# Designing a minibinder against a DUF1844 domain-containing protein

The target is a DUF1844 domain-containing protein: MKPNDDAAMSGEPEQTPERPTPAFGTLLPMRDLAFSMLSLLIETAAGNLHSEAPPRDAAPDLREARCAIDAANALLASVKPILENEATLAIEGMLTQLQIEYVRSLSKTR

The starting minibinder is: MSKYARAAQRMAKLHELEGPEEETIEQFIELKAILHPEKVAKMRAKGLSEESIEDANEYYETYKKGLEEVIEKKQAKKAAQ

Predicted starting complex, target first:
């Protein structure tokens, strides 16, 4: 039960979502879900590198960054058939840049 | 524009591509609104500087505004049809 969702949307005038779903963790089309997950993984990777992402709750963690990049690449490979080519290329470019930054960060710490 | 604002705008613009519907982007905004205070609380508990917290807030607010602009663009595109 999600009482905070009810409180946040207590004035819901009619807009029960199609198949009334919570704000997140709902059943989404895979194109939409994959975009959300890739965005979060990219953000996680960037935040754990010396990139222009916001600082995390601790110093950059290269193991977390590596895991996020690897997970994003695997997810992208799996969902590529349902994404538009332009979206796929943009995400691939961002992941490539993150991989480069990861390798650069290894050189600084090792 | 700060490096955090530029990075947040780039992240928001991913959603402008032919990806998620406006409703999904709205749900993503709500998810980030839940996660961001938790992130700030963890940063404070770890003793991170107020400057770091302000940077995180700037990134969050810029990302949120960028996503709202993407929603407006998608809505305007649909109205033009």
């Amino acid at each position: 039960m999600k009482p905070n969702d009810d409180a946040a949307m207590s004035g819901e005038p009619e807009q029960t979502p199609e198949r009334p779903t919570p704000a997140f963790g709902t059943l989404l089309p895979m194109r939409d879900l994959a975009f959300s997950m890739l965005s979060l993984l990219i953000e996680t990777a960037a935040g754990n590198l010396h990139s222009e992402a916001p600082p995390r709750d601790a110093a950059p963690d290269l193991r977390e960054a590596r895991c996020a990049i690897d997970a994003a690449n695997a997810l992208l490979a799996s969902v590529k058939p349902i994404l538009e080519n332009e979206a796929t290329l943009a995400i691939e470019g961002m992941l490539t840049q993150l991989q480069i930054e990861y390798v650069r960060s290894l050189s600084k710490t090792r | 524009m700060s490096k955090y604002a530029r990075a947040a705008q780039r992240m928001a613009k991913l959603h402008e591509l032919e990806g998620p519907e406006e409703e999904t982007i709205e749900q993503f905004i709500e998810l980030k609104a839940i996660l961001h205070p938790e992130k700030v609380a963890k940063m404070r508990a770890k003793g991170l500087s107020e400057e770091s917290i302000e940077d995180a807030n700037e990134y969050y607010e810029t990302y949120k505004k960028g996503l709202e602009e993407v929603i407006e663009k998608k809505q305007a595109k649909k109205a033009a049809q």

Every statement about binding here rests on a calculated assessment of the interface, so structures and outcomes alike are predictions, not measurements.

1. Q: What does p.Tyr4Lys, in the binder's first helix, do to the starting design? A: Predicted affinity is lower. The replacement trades an aromatic ring for a flexible, positively charged chain. Neither the starting design nor the mutant can be placed reliably on the target, so no particular contact explains the drop. The starting design remains the current lead.

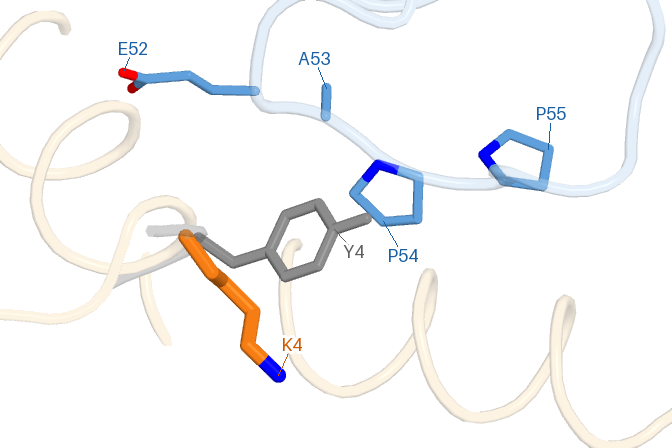
The p.Tyr4Lys site, with the old side chain in gray, the new one in orange, and target Glu52, Ala53, Pro54 and Pro55 in blue. Dashes in these pictures mark polar contacts in a single prediction; only those that persist from model to model count as bonds in the text.

2. Q: How does the same exchange fare in the binder's third helix, as p.Tyr59Lys? A: Computed binding goes down. Lysine lacks the broad, flat surface that tyrosine offers for packing, but the binding geometry is uncertain with either residue, and the cause stays open.

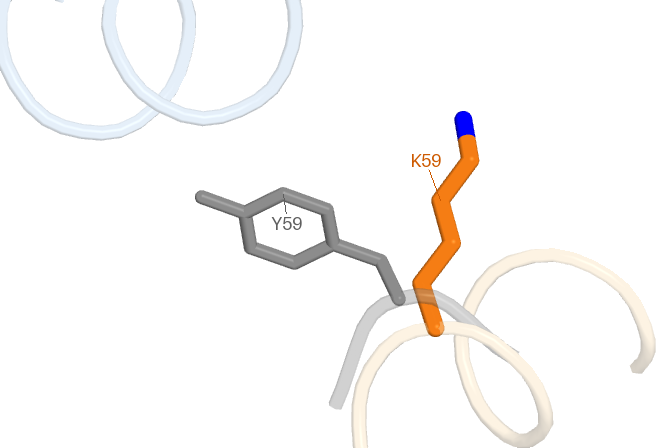
The p.Tyr59Lys site, with the old binder laid onto the new pose and no target residue near enough to draw.

3. Q: What if that position takes arginine, through p.Tyr59Arg? A: This mutant comes out behind the starting design in the prediction. Arginine carries a positive charge on a flat group that can stack somewhat like a ring, yet it does not stand in for tyrosine here. There is no dependable model of the complex to show why.

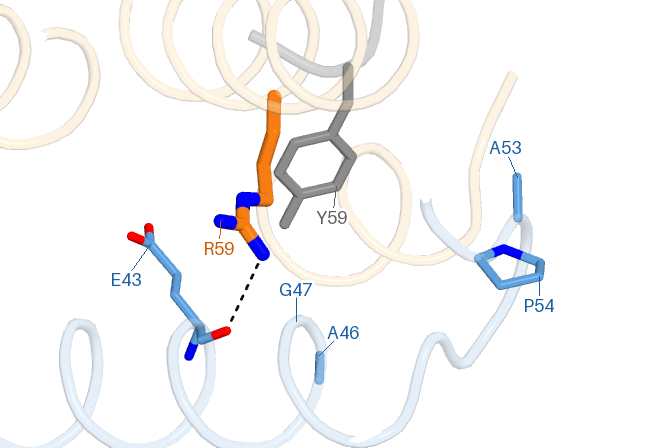
The p.Tyr59Arg replacement, shown with target Glu43, Ala46, Gly47, Ala53 and Pro54.

4. Q: What follows from p.Tyr59Phe, which keeps the ring and removes its hydroxyl? A: The replacement is predicted to be deleterious. Since lysine, arginine and phenylalanine all trail tyrosine, binder position 59 may need the ring and hydroxyl together. That is only an inference, because the docking remains unresolved. Tyr59 is retained.

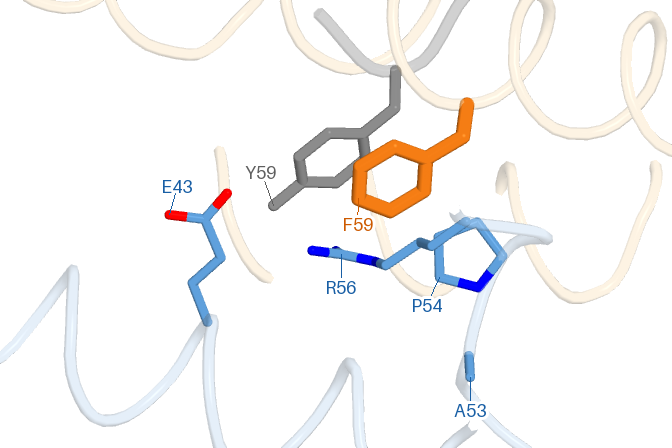
The p.Tyr59Phe replacement, shown with target Glu43, Ala53, Pro54 and Arg56.

5. Q: How does the design respond to p.Met43Tyr in its second helix? A: Its predicted affinity is lower. A pliable, nonpolar side chain gives way to a bulkier, stiffer one. Neither version has contacts certain enough to account for the difference, and the binder keeps Met43.

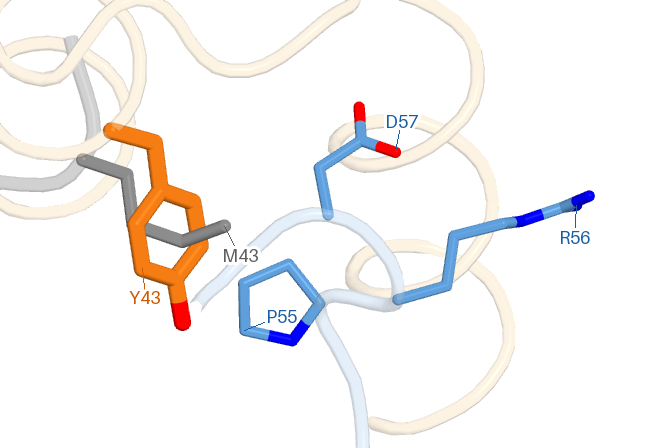
A close-up of p.Met43Tyr with target Pro55, Arg56 and Asp57.

6. Q: What is the effect of p.Leu31Gln, also in the binder's second helix? A: Computed binding falls. Glutamine puts a polar amide where leucine offers only hydrocarbon. Without a settled placement on the target, it is unclear whether this affects the interface or the binder's own packing.

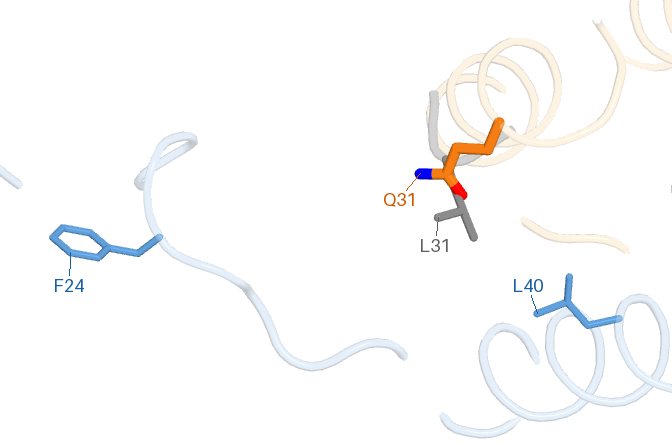
A close-up of p.Leu31Gln with target Phe24 and Leu40.

7. Q: What happens with p.Thr24Pro, early in that same helix? A: The prediction puts the mutant behind. Proline has neither threonine's hydroxyl nor a backbone NH, and it restricts the shape of the chain. Any of these might matter, but the complex is too uncertain to tell. The starting design is still the current lead.

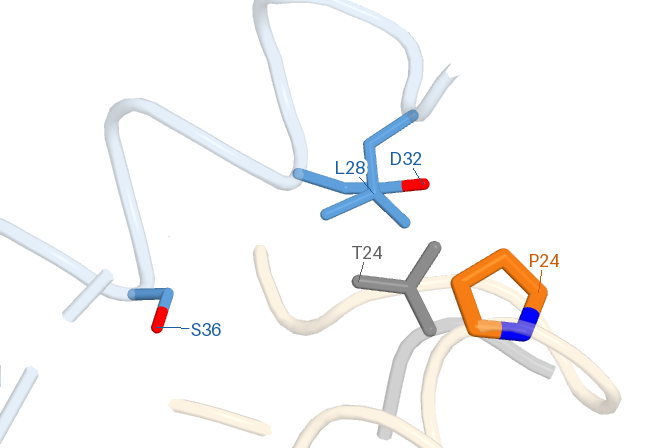
The p.Thr24Pro site alongside target Leu28, Asp32 and Ser36.

8. Q: One turn farther along, what does p.Gln27Tyr do? A: Predicted affinity is much higher. With glutamine, the binder has no well-defined position on the target. With tyrosine it has one, and the ring rests against target Pro22 and Leu28. A plausible reading is that the larger side chain reaches these nonpolar residues and helps seat the binder, although this does not show that only a ring could serve. The mutant becomes the current lead, and Tyr27 is carried forward.

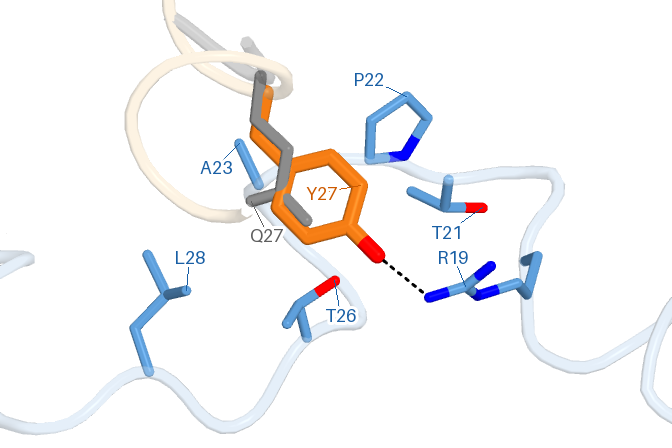
The p.Gln27Tyr replacement among target Arg19, Thr21, Pro22, Ala23, Thr26 and Leu28.

9. Q: With Tyr27 in place, how does nearby p.Glu30Ile turn out? A: Computed binding goes down sharply. Binder Glu30, in the second helix, only grazes target Pro22, yet with isoleucine the whole complex becomes uncertain again. So faint a contact does not explain so large a loss. Perhaps this peripheral position suits a polar, helix-friendly side chain better than a hydrophobic one that branches next to the backbone. Glu30 stays.

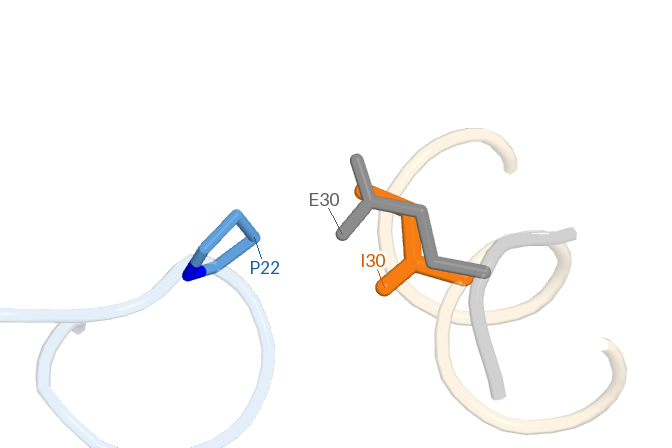
The p.Glu30Ile site next to target Pro22.

10. Q: What comes of p.Leu14Phe, which enlarges a hydrophobic residue in the binder's first helix? A: It is predicted to be deleterious. Leucine nestles against target Phe35 and Met94, while phenylalanine keeps both neighbors and also reaches target Ile91. The contacts alone therefore do not explain the result. The rigid ring may fit this nonpolar patch less comfortably than leucine does, despite touching more of it. The current lead keeps Leu14.

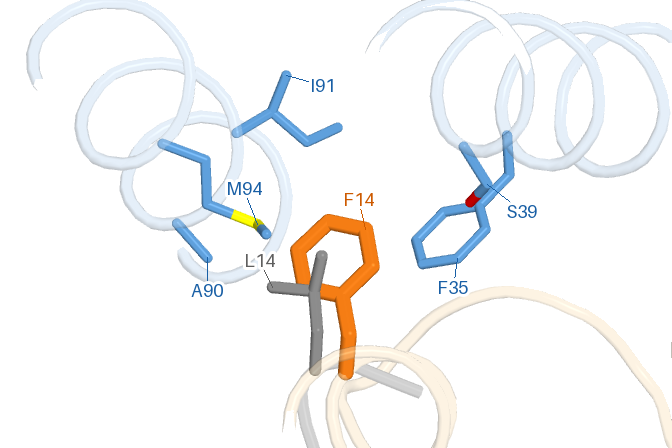
A view of p.Leu14Phe with target Phe35, Ser39, Ala90, Ile91 and Met94.

11. Q: At the end of the first helix, what is the result of p.Glu18Gln? A: The mutant comes out far ahead in the prediction. Binder Glu18 lies against target Phe35 and Ala87, but its negative charge sits close to that of target Glu84. Glutamine preserves the packing and extends it to target Leu83 and Glu84. It also hydrogen-bonds to the backbone of Glu84, while its own backbone bonds to target Arg31. The likely benefit is that a neutral amide of similar size removes the repulsion and supplies a hydrogen-bond donor. Elsewhere, binder Lys32 gains contact with target Leu40, and binder Lys42 with target Asp57. Binder Leu48 moves from target Asp57 to Pro55, and binder Tyr59 loses a hydrogen bond to target Glu43. Gln18 joins Tyr27 in the current lead.

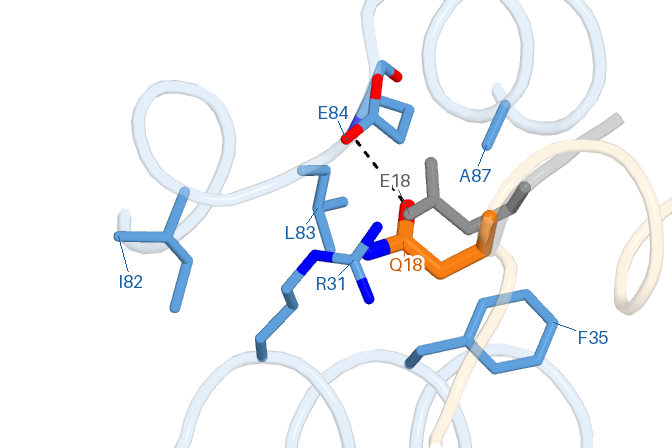
The p.Glu18Gln replacement among target Arg31, Phe35, Ile82, Leu83, Glu84 and Ala87.

12. Q: One turn earlier in that helix, how does p.His15Trp fare? A: Computed binding goes up. Histidine touches target Phe35, whereas tryptophan spans both Phe35 and Ser36, so its larger ring system may cover this face of the target helix more fully. The binder also shifts. Its Leu48 regains contact with target Asp57, and its Ser49 hydrogen-bonds to that aspartate through both backbone and side chain. Meanwhile, binder Tyr4, Phe28 and Lys32 part from target Pro55, Ser36 and Leu40, respectively. The gain may reflect this rearrangement as well as the local packing. The current lead now carries Trp15, Gln18 and Tyr27.

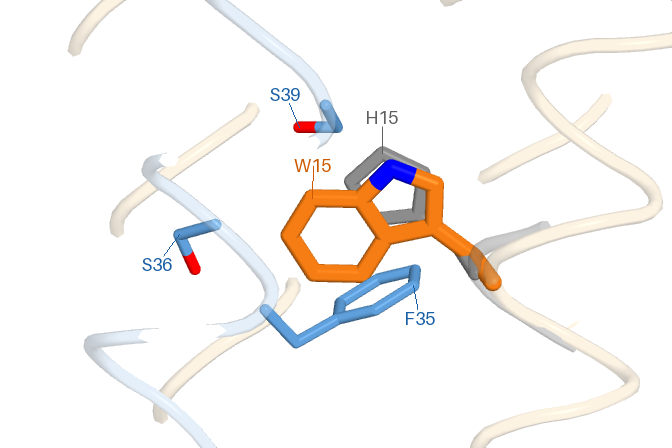
A close-up of p.His15Trp with target Phe35, Ser36 and Ser39.

13. Q: What does reversing a charge in the second helix with p.Glu30Arg do? A: It is predicted to be neutral. Neither glutamate nor arginine holds a lasting contact with the target, although binder Met43 picks up one with target Pro55. Both charges are tolerated here, whereas isoleucine is costly in the earlier lead, which suggests that polarity or helix preference matters more than the sign of the charge. The replacement is not kept.

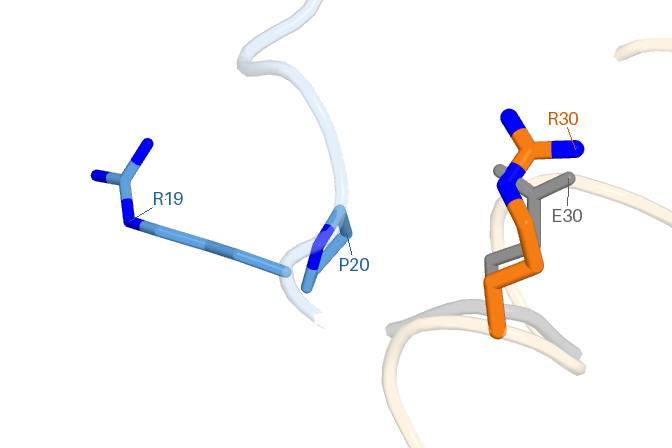
The p.Glu30Arg site, shown with target Arg19 and Pro20.

14. Q: How does p.Tyr27Arg, in the same helix, compare with the current lead? A: Predicted affinity is about the same. Binder Tyr27 by now leans on target Thr21, while arginine only brushes target Ala23, Phe24, Thr26 and Leu28. The binder repositions, so that its Lys39 and Lys46 hydrogen-bond to the backbones of target Pro55 and Asp57, respectively, and its Met43 meets Asp57. In exchange, binder Ser49 loses its bonds to Asp57 and binder Glu51 leaves target Arg56. These changes may roughly cancel. With Trp15 and Gln18 present, a ring at position 27 appears dispensable, but the current lead keeps its tyrosine.

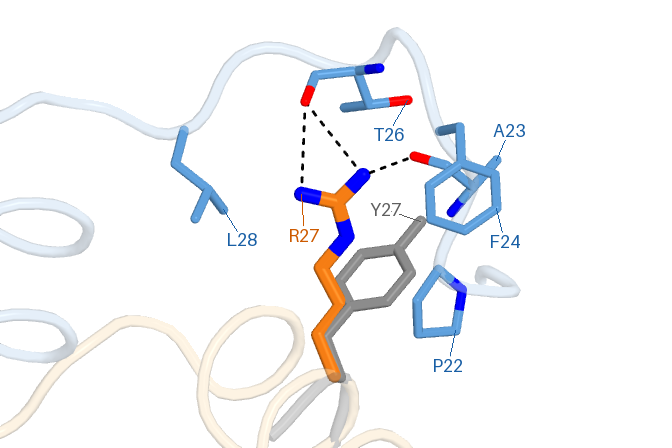
The p.Tyr27Arg site with target Pro22, Ala23, Phe24, Thr26 and Leu28, with the old binder laid onto the new pose.

15. Q: What happens when p.Glu51Asp shortens an acidic side chain in the binder's third helix? A: Computed binding is essentially unchanged. Glutamate lies against target Arg56, and aspartate, one carbon shorter, scarcely reaches it. Close packing here seems to contribute little. Both residues are negative, so the comparison does not test the value of charge near that arginine. Glu51 remains in the current lead.

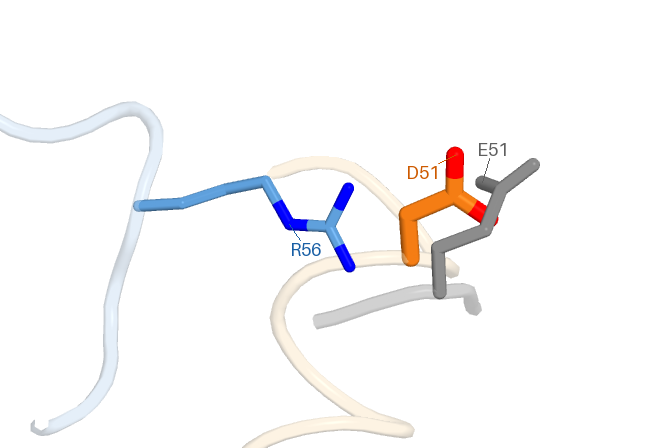
The p.Glu51Asp replacement beside target Arg56.

16. Q: In the loop between the binder's first and second helices, what does p.Pro20Tyr bring? A: Predicted affinity is much lower. Proline sits against target Phe35. Tyrosine keeps that contact and adds both packing and a hydrogen bond with target Asp32, but the binder moves. Although its Gln18 gains contact with target Arg31, its Gly19 loses a backbone hydrogen bond to that residue. Binder Leu14 also separates from target Ala90, and binder Trp15 from target Ser36. The compact, rigid proline probably holds the turn in a shape that supports these neighboring contacts. The binder keeps Pro20.

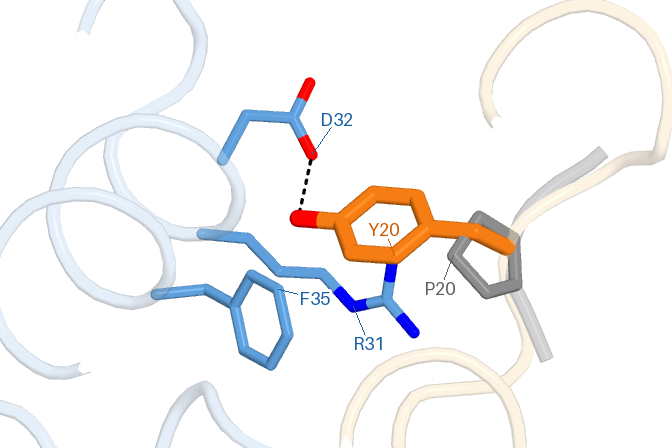
The p.Pro20Tyr site with target Arg31, Asp32 and Phe35, with the old binder laid onto the new pose.

The best design overall combines p.His15Trp, p.Glu18Gln and p.Gln27Tyr. It has a confidently modelled interface and comes out far ahead of the starting design in the prediction.

Its sequence is: MSKYARAAQRMAKLWELQGPEEETIEYFIELKAILHPEKVAKMRAKGLSEESIEDANEYYETYKKGLEEVIEKKQAKKAAQ

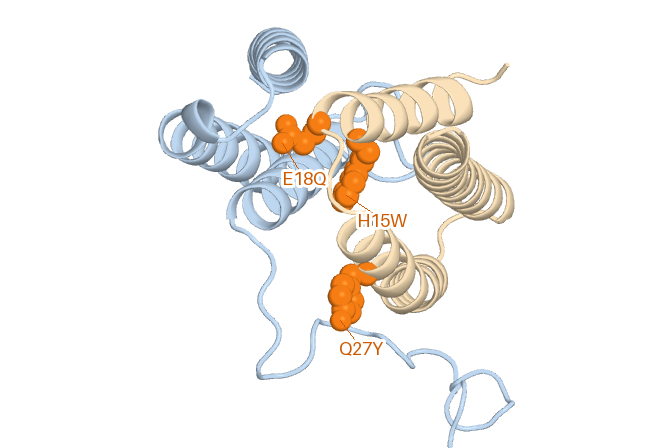
The whole final complex, with the target in pale blue, the binder in pale orange, and side chains that differ from the start as orange spheres.

For this target, the predictions favor a binder that surrounds target Phe35, here with Leu14, Trp15, Gln18 and Pro20. Binder position 14 prefers leucine to phenylalanine against target Ala90, Ile91 and Met94, while position 15 benefits from a large aromatic ring. Position 18 favors a neutral amide that can bond to the backbone of target Glu84, and position 20 favors proline over tyrosine. In the second helix, tyrosine at position 27 is strongly preferred to glutamine, and arginine does about as well in the final background.

Other contacts complete the modelled interface, though most are not tested individually. Binder Met11 rests on target Ser39 and Ile42, and binder Phe28 on target Leu40. Binder Thr24 hydrogen-bonds to target Asp32, as binder Ser49 and Ser52 do to target Asp57. Binder Arg10, Lys32 and Asp55 form salt bridges with target Glu52, Glu43 and Arg56, respectively. There is some freedom at the edges, where binder position 30 accepts glutamate or arginine and position 51 accepts either acid.

The predictions also favor keeping binder Tyr4, Thr24, Leu31, Met43 and Tyr59 over the replacements tried, though that evidence comes from uncertain complexes. They argue most strongly against a negative charge beside target Glu84, isoleucine at binder position 30, and a bulky tyrosine in place of the binder's loop proline at position 20.